Edits to a minibinder against an acyl-CoA thioesterase

The target is an acyl-CoA thioesterase from Alphaproteobacteria.

Target sequence: MTQVPFIHSRHIKWGDTDAALIAYTVRFFDYCMEAIEDWFREVCETDWYVLNMDRKTGTPFVNVNMDFFAPLTPRHRLNTHVLIEKLGTASLSFCLKGMRSDDVQAFEARFTCCFVNNQKMTPLSIPDDIRQKIEGYIQSGGGV

Starting binder: DEERRLRFRLKDAPNFEAEVTESIEGGVRRIDITVKIPEGANPEDVFKVIRAALEFVLQDRRFRR

Predicted structure:
Amino acid sequence: MTQVPFIHSRHIKWGDTDAALIAYTVRFFDYCMEAIEDWFREVCETDWYVLNMDRKTGTPFVNVNMDFFAPLTPRHRLNTHVLIEKLGTASLSFCLKGMRSDDVQAFEARFTCCFVNNQKMTPLSIPDDIRQKIEGYIQSGGGV
Amino acid sequence: DEERRLRFRLKDAPNFEAEVTESIEGGVRRIDITVKIPEGANPEDVFKVIRAALEFVLQDRRFRR
């Protein structure tokens, strides 16, 4: 059973750090992408590979906004809470809250994607099966 | 309470245009990236554009004063 809100947990690795021994800030984008990909798998029972290869559907991100509050080090696990900020006709907006294992919030981010026909990159309404799963997630407490 | 705005293109994805805004408000760094995706573009390139925009802004010395 999927926890609501979905939490993606990962360890911060030595290889993620710069000379100041904190995670390189661009890695926060990668952590968000990992969390969203696993959210699709757990909540929508699909992933980007299946969408693109089997359903000719892309979900490119058209806007990313990130607020950086505190550093991440290998002393921390990162727990990224994945919330849905907005469910539109073709667009889906995530709110991601990156929580350190010591209860300090490291980042907050908003990622907006648009569902598209992946050959023409033209907007596509979110497929009904996926929309229903997102709506269920929001109803269960996964919405902002 | 400074805001900086950039437009750039990647060599690997020259048809993409990204607009990046960086601001600091109350000690919080905020980065906003908006990408124009041309018709027929490869969706995988969008990830590259966004990541490259972040790397450029965060590493560009003109923005580290």

Every structure and binding outcome here is a computed prediction, and nothing was measured.

The first trial, V28T+R51A, is predicted to weaken binding relative to the starting design, which remains the reference. There, Val28 on the binder's third strand packs against target Asp67 and Phe69, while Arg51 on its helix lies against target Phe29 and forms a salt bridge with Asp30, despite the like charge of nearby Arg27. The variant cannot be placed reliably on the target. Losing the bridge or making a packing residue polar could be responsible.

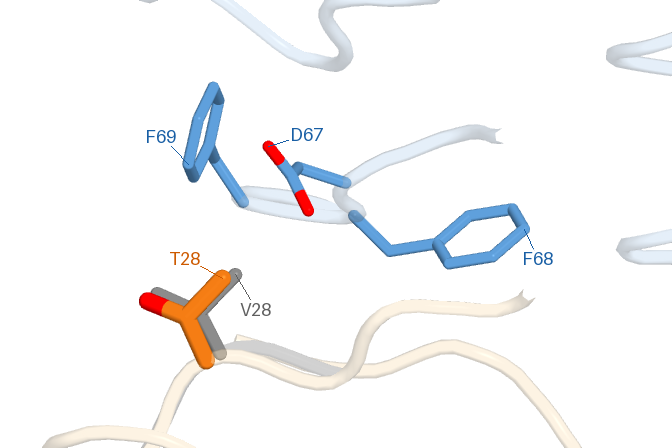
V28T beside target Asp67, Phe68 and Phe69, with the old side chain in gray, the new one in orange and the target's residues in blue. Here and below, any dashes link polar atoms that lie close in one sampled model; the text follows the consensus of the predictions, so the two can differ.

With V28L+D32I, predicted affinity falls sharply, and the binding mode is again uncertain. Binder Asp32 normally hydrogen-bonds to Asn63 and Asn65 on the target's strand, which an isoleucine side chain cannot do. Leucine also brings a different shape to target Asp67 and Phe69, so either edit may contribute.

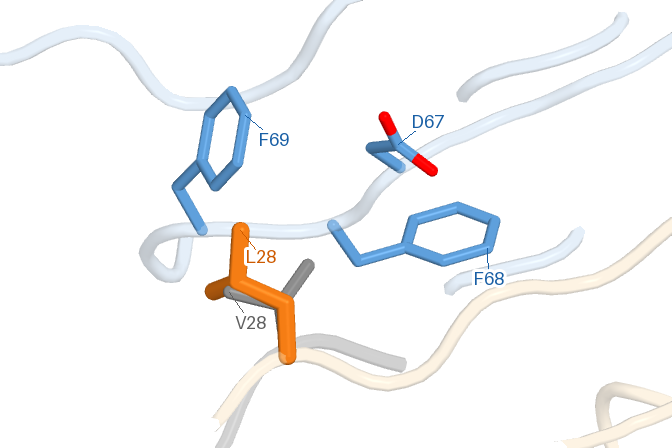
V28L near target Asp67, Phe68 and Phe69, with the variant laid onto the earlier design's pose.

V35A+L58F gives a predicted loss. Binder Val35 pairs with target Val62 through the backbone, and Leu58, late in the binder's helix, rests on target Thr25 and Val26. Alanine is a poorer strand former and phenylalanine needs more room, but without a dependable model of the complex these are only possibilities.

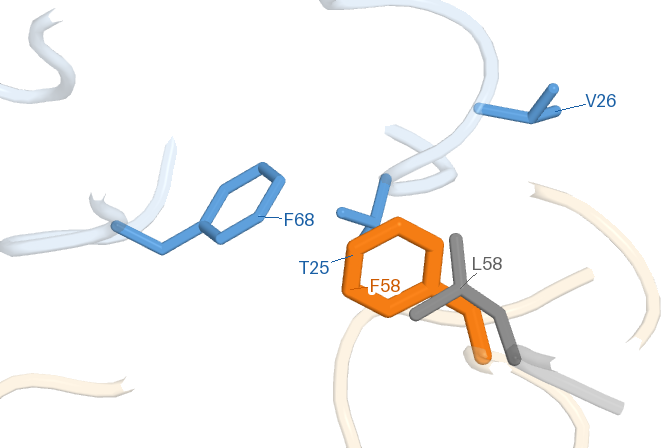
L58F with target Thr25, Val26 and Phe68.

For I33H+T34S, predicted binding is much weaker, and no convincing arrangement emerges. In the reference, the backbone of binder Ile33 bonds to target Asn63 and Val64, and the neighboring Thr34 also bonds to Asn63. Both edits remove beta-branched side chains, which favor an extended backbone, so the paired strand may be less well supported.

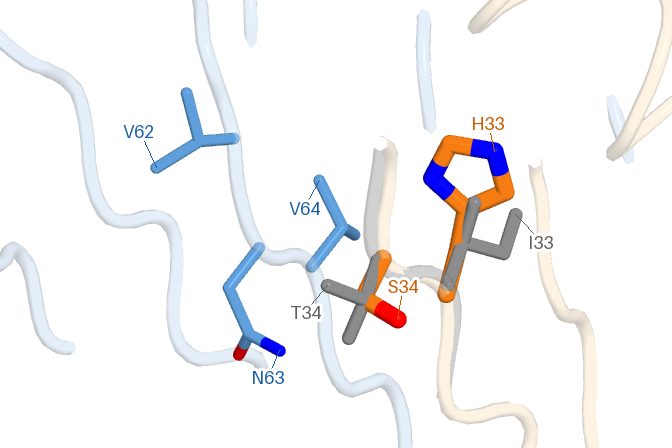
I33H+T34S alongside target Val62, Asn63 and Val64.

R29K+I33F+R51Q is predicted to weaken binding. Lysine keeps the charge of binder Arg29, which pairs with and packs against target Phe68. Phenylalanine adds bulk in the middle of the binder's strand, and glutamine cannot form a salt bridge with target Asp30. The modelled placement is too doubtful to say which matters.

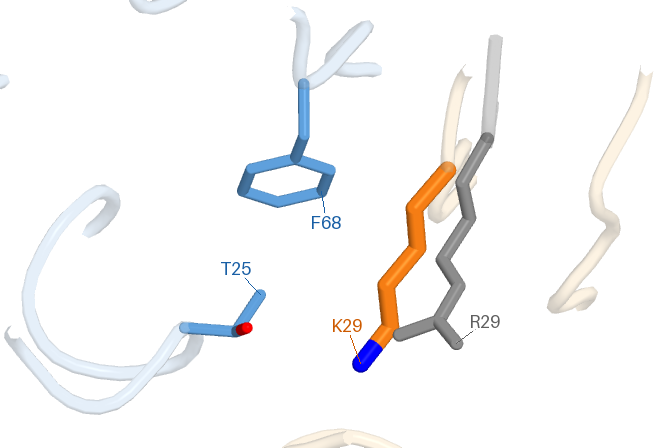
R29K near target Thr25 and Phe68.

Predicted affinity rises with I31V+D32N, and this variant becomes the reference. Binder Val31 keeps the isoleucine's backbone bond to target Met66 and its packing on Phe68, while Asn32 holds target Asn63 but lets go of Asn65. Binder Leu58 now reaches target Phe68 too. Perhaps the smaller valine lets the helix settle closer, though the two edits are not separated.

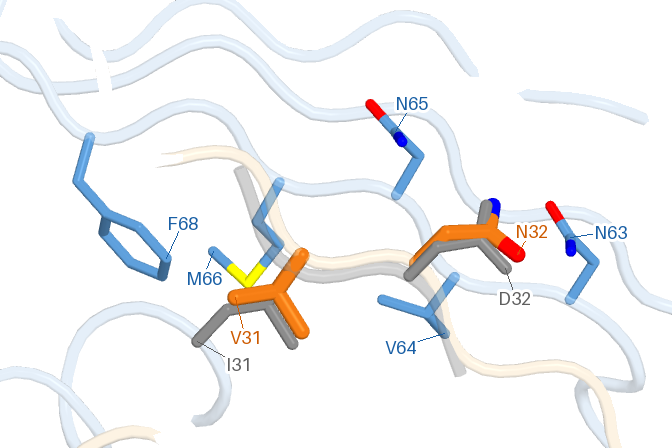
I31V+D32N against the target strand from Asn63 to Met66, together with Phe68.

N32L+V46F brings a large predicted loss and leaves the binder's position unresolved. Leucine cannot make the hydrogen bond from binder Asn32 to target Asn63. Early in the binder's helix, phenylalanine may also be too large for the place where Val46 meets target Pro60.

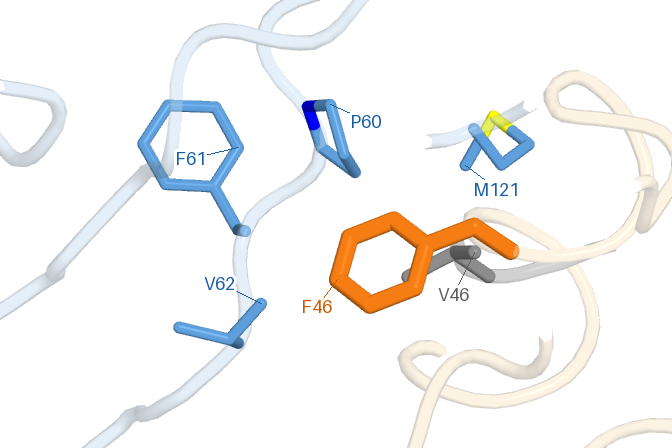
V46F among target Pro60, Phe61, Val62 and Met121.

Under E39A+R51A, predicted affinity falls steeply, with no trustworthy complex to inspect. Glu39, in a binder loop, only grazes target Lys120, whereas Arg51 packs on target Val26 and Phe29 and bridges to Asp30. The arginine is the likelier cause, since it has more to lose and both earlier trials that replaced it also fared poorly.

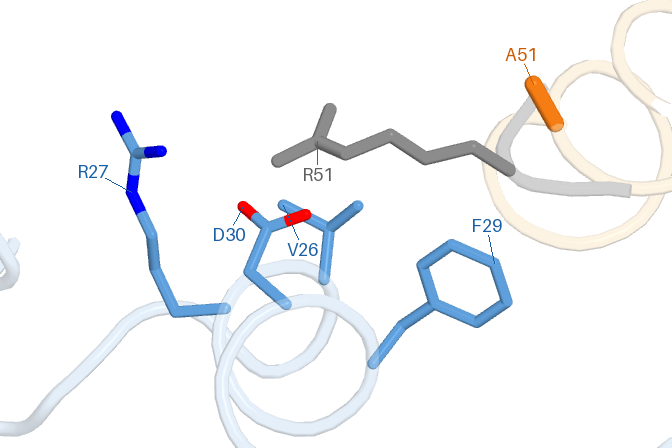
R51A facing target Val26, Arg27, Phe29 and Asp30.

R29L+I37L+F47P is predicted to strengthen binding, and all three edits carry into the new reference. Binder Leu29 retains the backbone bond and packing with target Phe68, suggesting that a positive charge is unnecessary there. Leu37, in the loop after the strand, covers target Pro60, Val62 and Met121 as isoleucine did. In the helix, Pro47 keeps the phenylalanine's contact with target Met33 but gives up Phe29. These contacts do not explain the gain.

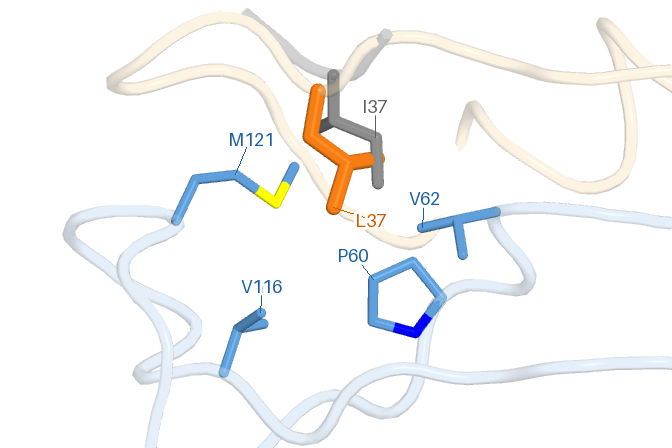
I37L with target Pro60, Val62, Val116 and Met121.

Predicted binding is weaker with T34I+L58Q. Binder Ile34 lacks the hydroxyl that bonded to target Asn63 and only brushes the strand. Gln58 meets target Tyr24 and Thr25 and bonds to the latter's backbone, but leaves Val26 and Phe68. Binder Ile33, Pro47 and Ile50 also lose contacts with target Asn63, Met33 and Val64, respectively, which suggests a wider loosening.

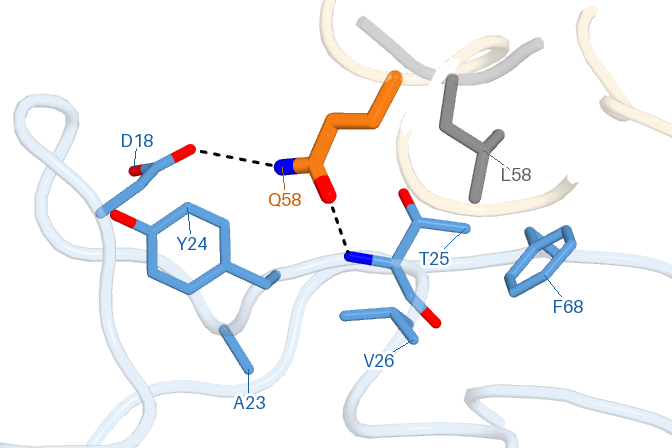
L58Q near target Asp18, Tyr24, Thr25, Val26 and Phe68.

I33T+L58K also yields a predicted loss. Binder Thr33 preserves the backbone bonds to target Asn63 and Val64, but Lys58 finds no lasting partner where leucine touched target Thr25, Val26 and Phe68. Binder Pro47 shifts from target Met33 to Phe29. The lost nonpolar packing is the visible suspect, although a polar residue at 33 could carry its own cost.

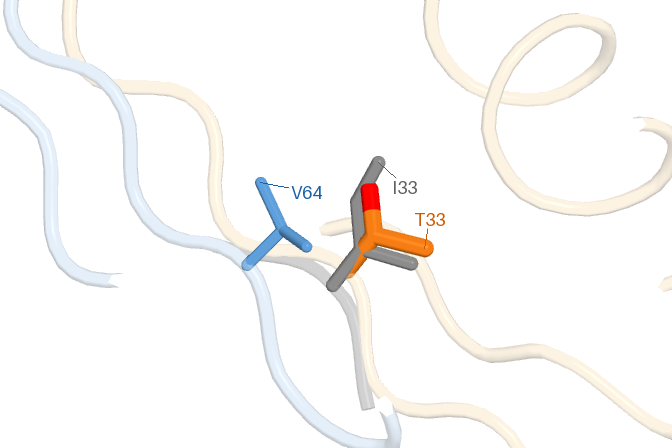
I33T opposite target Val64.

L29P+N32Y is predicted to weaken binding greatly, and the binder no longer docks convincingly. Proline has no amide hydrogen and fits strands poorly, so it probably disturbs the pairing of binder residue 29 with target Phe68. Tyrosine, meanwhile, puts a large ring where a compact amide bonded to target Asn63.

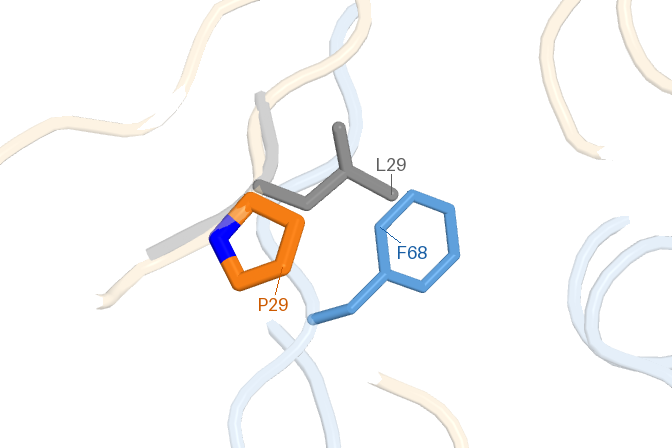
L29P next to target Phe68.

With N32S+L58Y, predicted affinity falls. Binder Ser32 bonds to target Asn65 in place of Asn63. Tyr58 packs on target Tyr24 and bonds to Asp18, abandoning the leucine's contacts with Thr25, Val26 and Phe68. As with glutamine, a new hydrogen bond may be poor compensation for that packing.

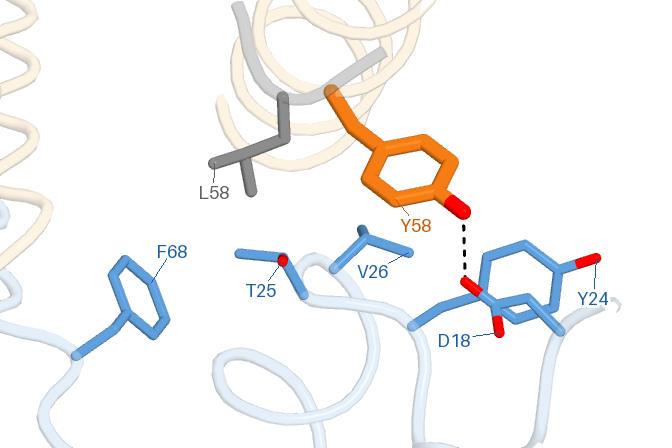
L58Y with target Asp18, Tyr24, Thr25, Val26 and Phe68.

A13L+N32D produces a predicted gain and becomes the reference. The restored binder Asp32 bonds to both target Asn63 and Asn65, as suits a carboxylate facing two amides, and hints that valine drove the earlier gain from I31V+D32N. Residue 13, in a binder loop, makes no persistent target contact before or after. However, binder Phe16 now packs on target Met121 and Pro43 on Val116, so Leu13 may help indirectly.

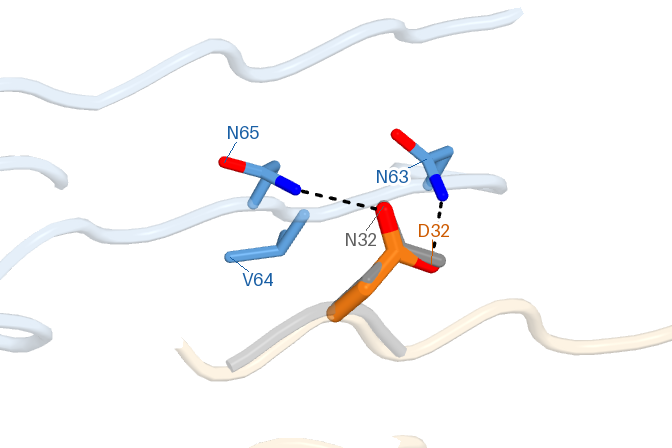
N32D across from target Asn63, Val64 and Asn65.

D32K+L58N causes a large predicted loss. Binder Lys32 merely lies against target Asn65, without the aspartate's hydrogen bonds, and Asn58 scarcely reaches target Thr25, on which leucine packed. The backbone bonds from binder Ile33 to target Asn63 and from binder Gly40 to target Lys120 also disappear. Binder Ala41 replaces Phe16 against target Met121 and Pro47 gains target Phe29, apparently to little benefit.

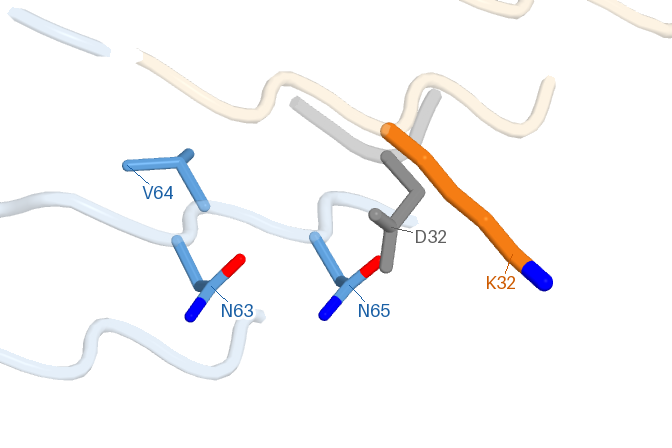
D32K beside target Asn63, Val64 and Asn65.

For D32N+P43A+L58E, predicted binding is far weaker. Binder Asn32 again loses target Asn65. At the start of the helix, Ala43 keeps target Pro60 and Met121 but loses the proline's contacts with Val116 and Asn118, and binder Phe16 leaves Met121. Glu58 packs on target Tyr24 and hydrogen-bonds to Thr25, but brings a negative charge close to Asp18. Asparagine at 32 was tolerated earlier, so the lost packing and the repulsion plausibly account for much of the drop.

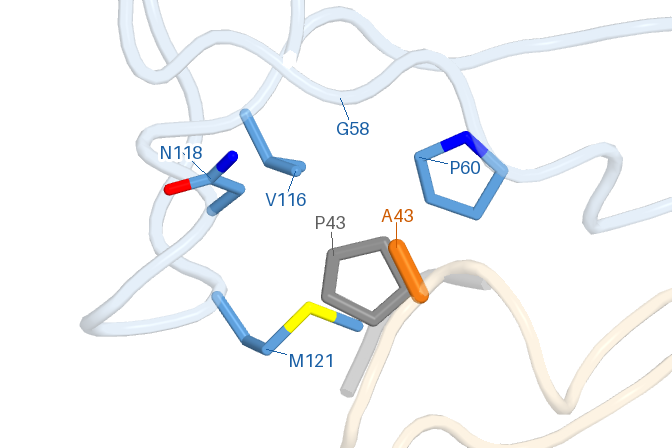
P43A near target Pro60, Val116, Asn118 and Met121.

The best design overall carries A13L+R29L+I31V+I37L+F47P, with Asp32 back as it began. Its predicted binding is much stronger than that of the starting design, and its interface is modelled with confidence.

Final binder: DEERRLRFRLKDLPNFEAEVTESIEGGVLRVDITVKLPEGANPEDVPKVIRAALEFVLQDRRFRR

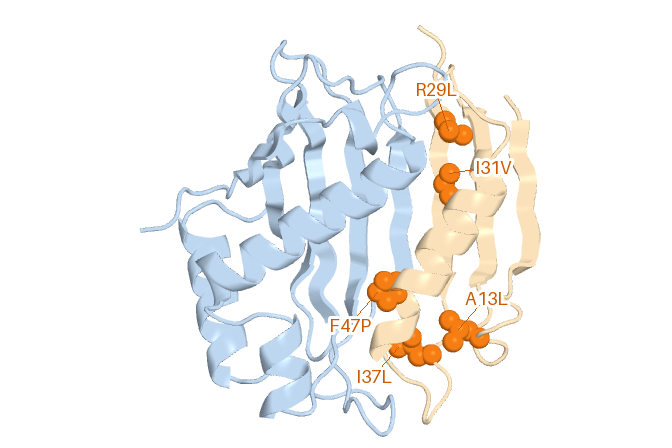
The whole final complex, with the target in pale blue, the binder in pale orange and the side chains that differ from the start as orange spheres.

On this target, the predictions favor a binder strand whose residues 29, 31, 33 and 35 pair through the backbone with target Phe68, Met66, Val64 and Val62. Leucine at 29 and valine at 31 suit the packing on target Phe68, and beta-branched residues are best kept at 28, 33 and 35. Short polar side chains, binder Asp32 and Thr34, serve the target's asparagines, while binder Arg30 forms a salt bridge with target Asp67.

Around that strand, the predictions favor mostly nonpolar packing. Binder Phe16, Leu37, Pro43 and Val46 cover the target patch around Pro60 and Met121, and Pro47, Ile50 and Leu54 meet the target helix at Met33, Phe29 and Val26. Binder position 51 favors arginine, for target Asp30, and position 58 favors leucine, against target Thr25. Further along, binder Arg62 bridges to target Asp18 and Phe63 nestles among target Ile22, Phe28 and Phe68 to Pro71, though neither binder residue was varied.

The changes to avoid in the binder are proline in the paired strand, nonpolar, bulky or positive side chains at 32, polar, charged or aromatic ones at 58, and removal of Arg51. Every trial combined edits, so these preferences are inferences, best supported where several different replacements accompany a predicted loss.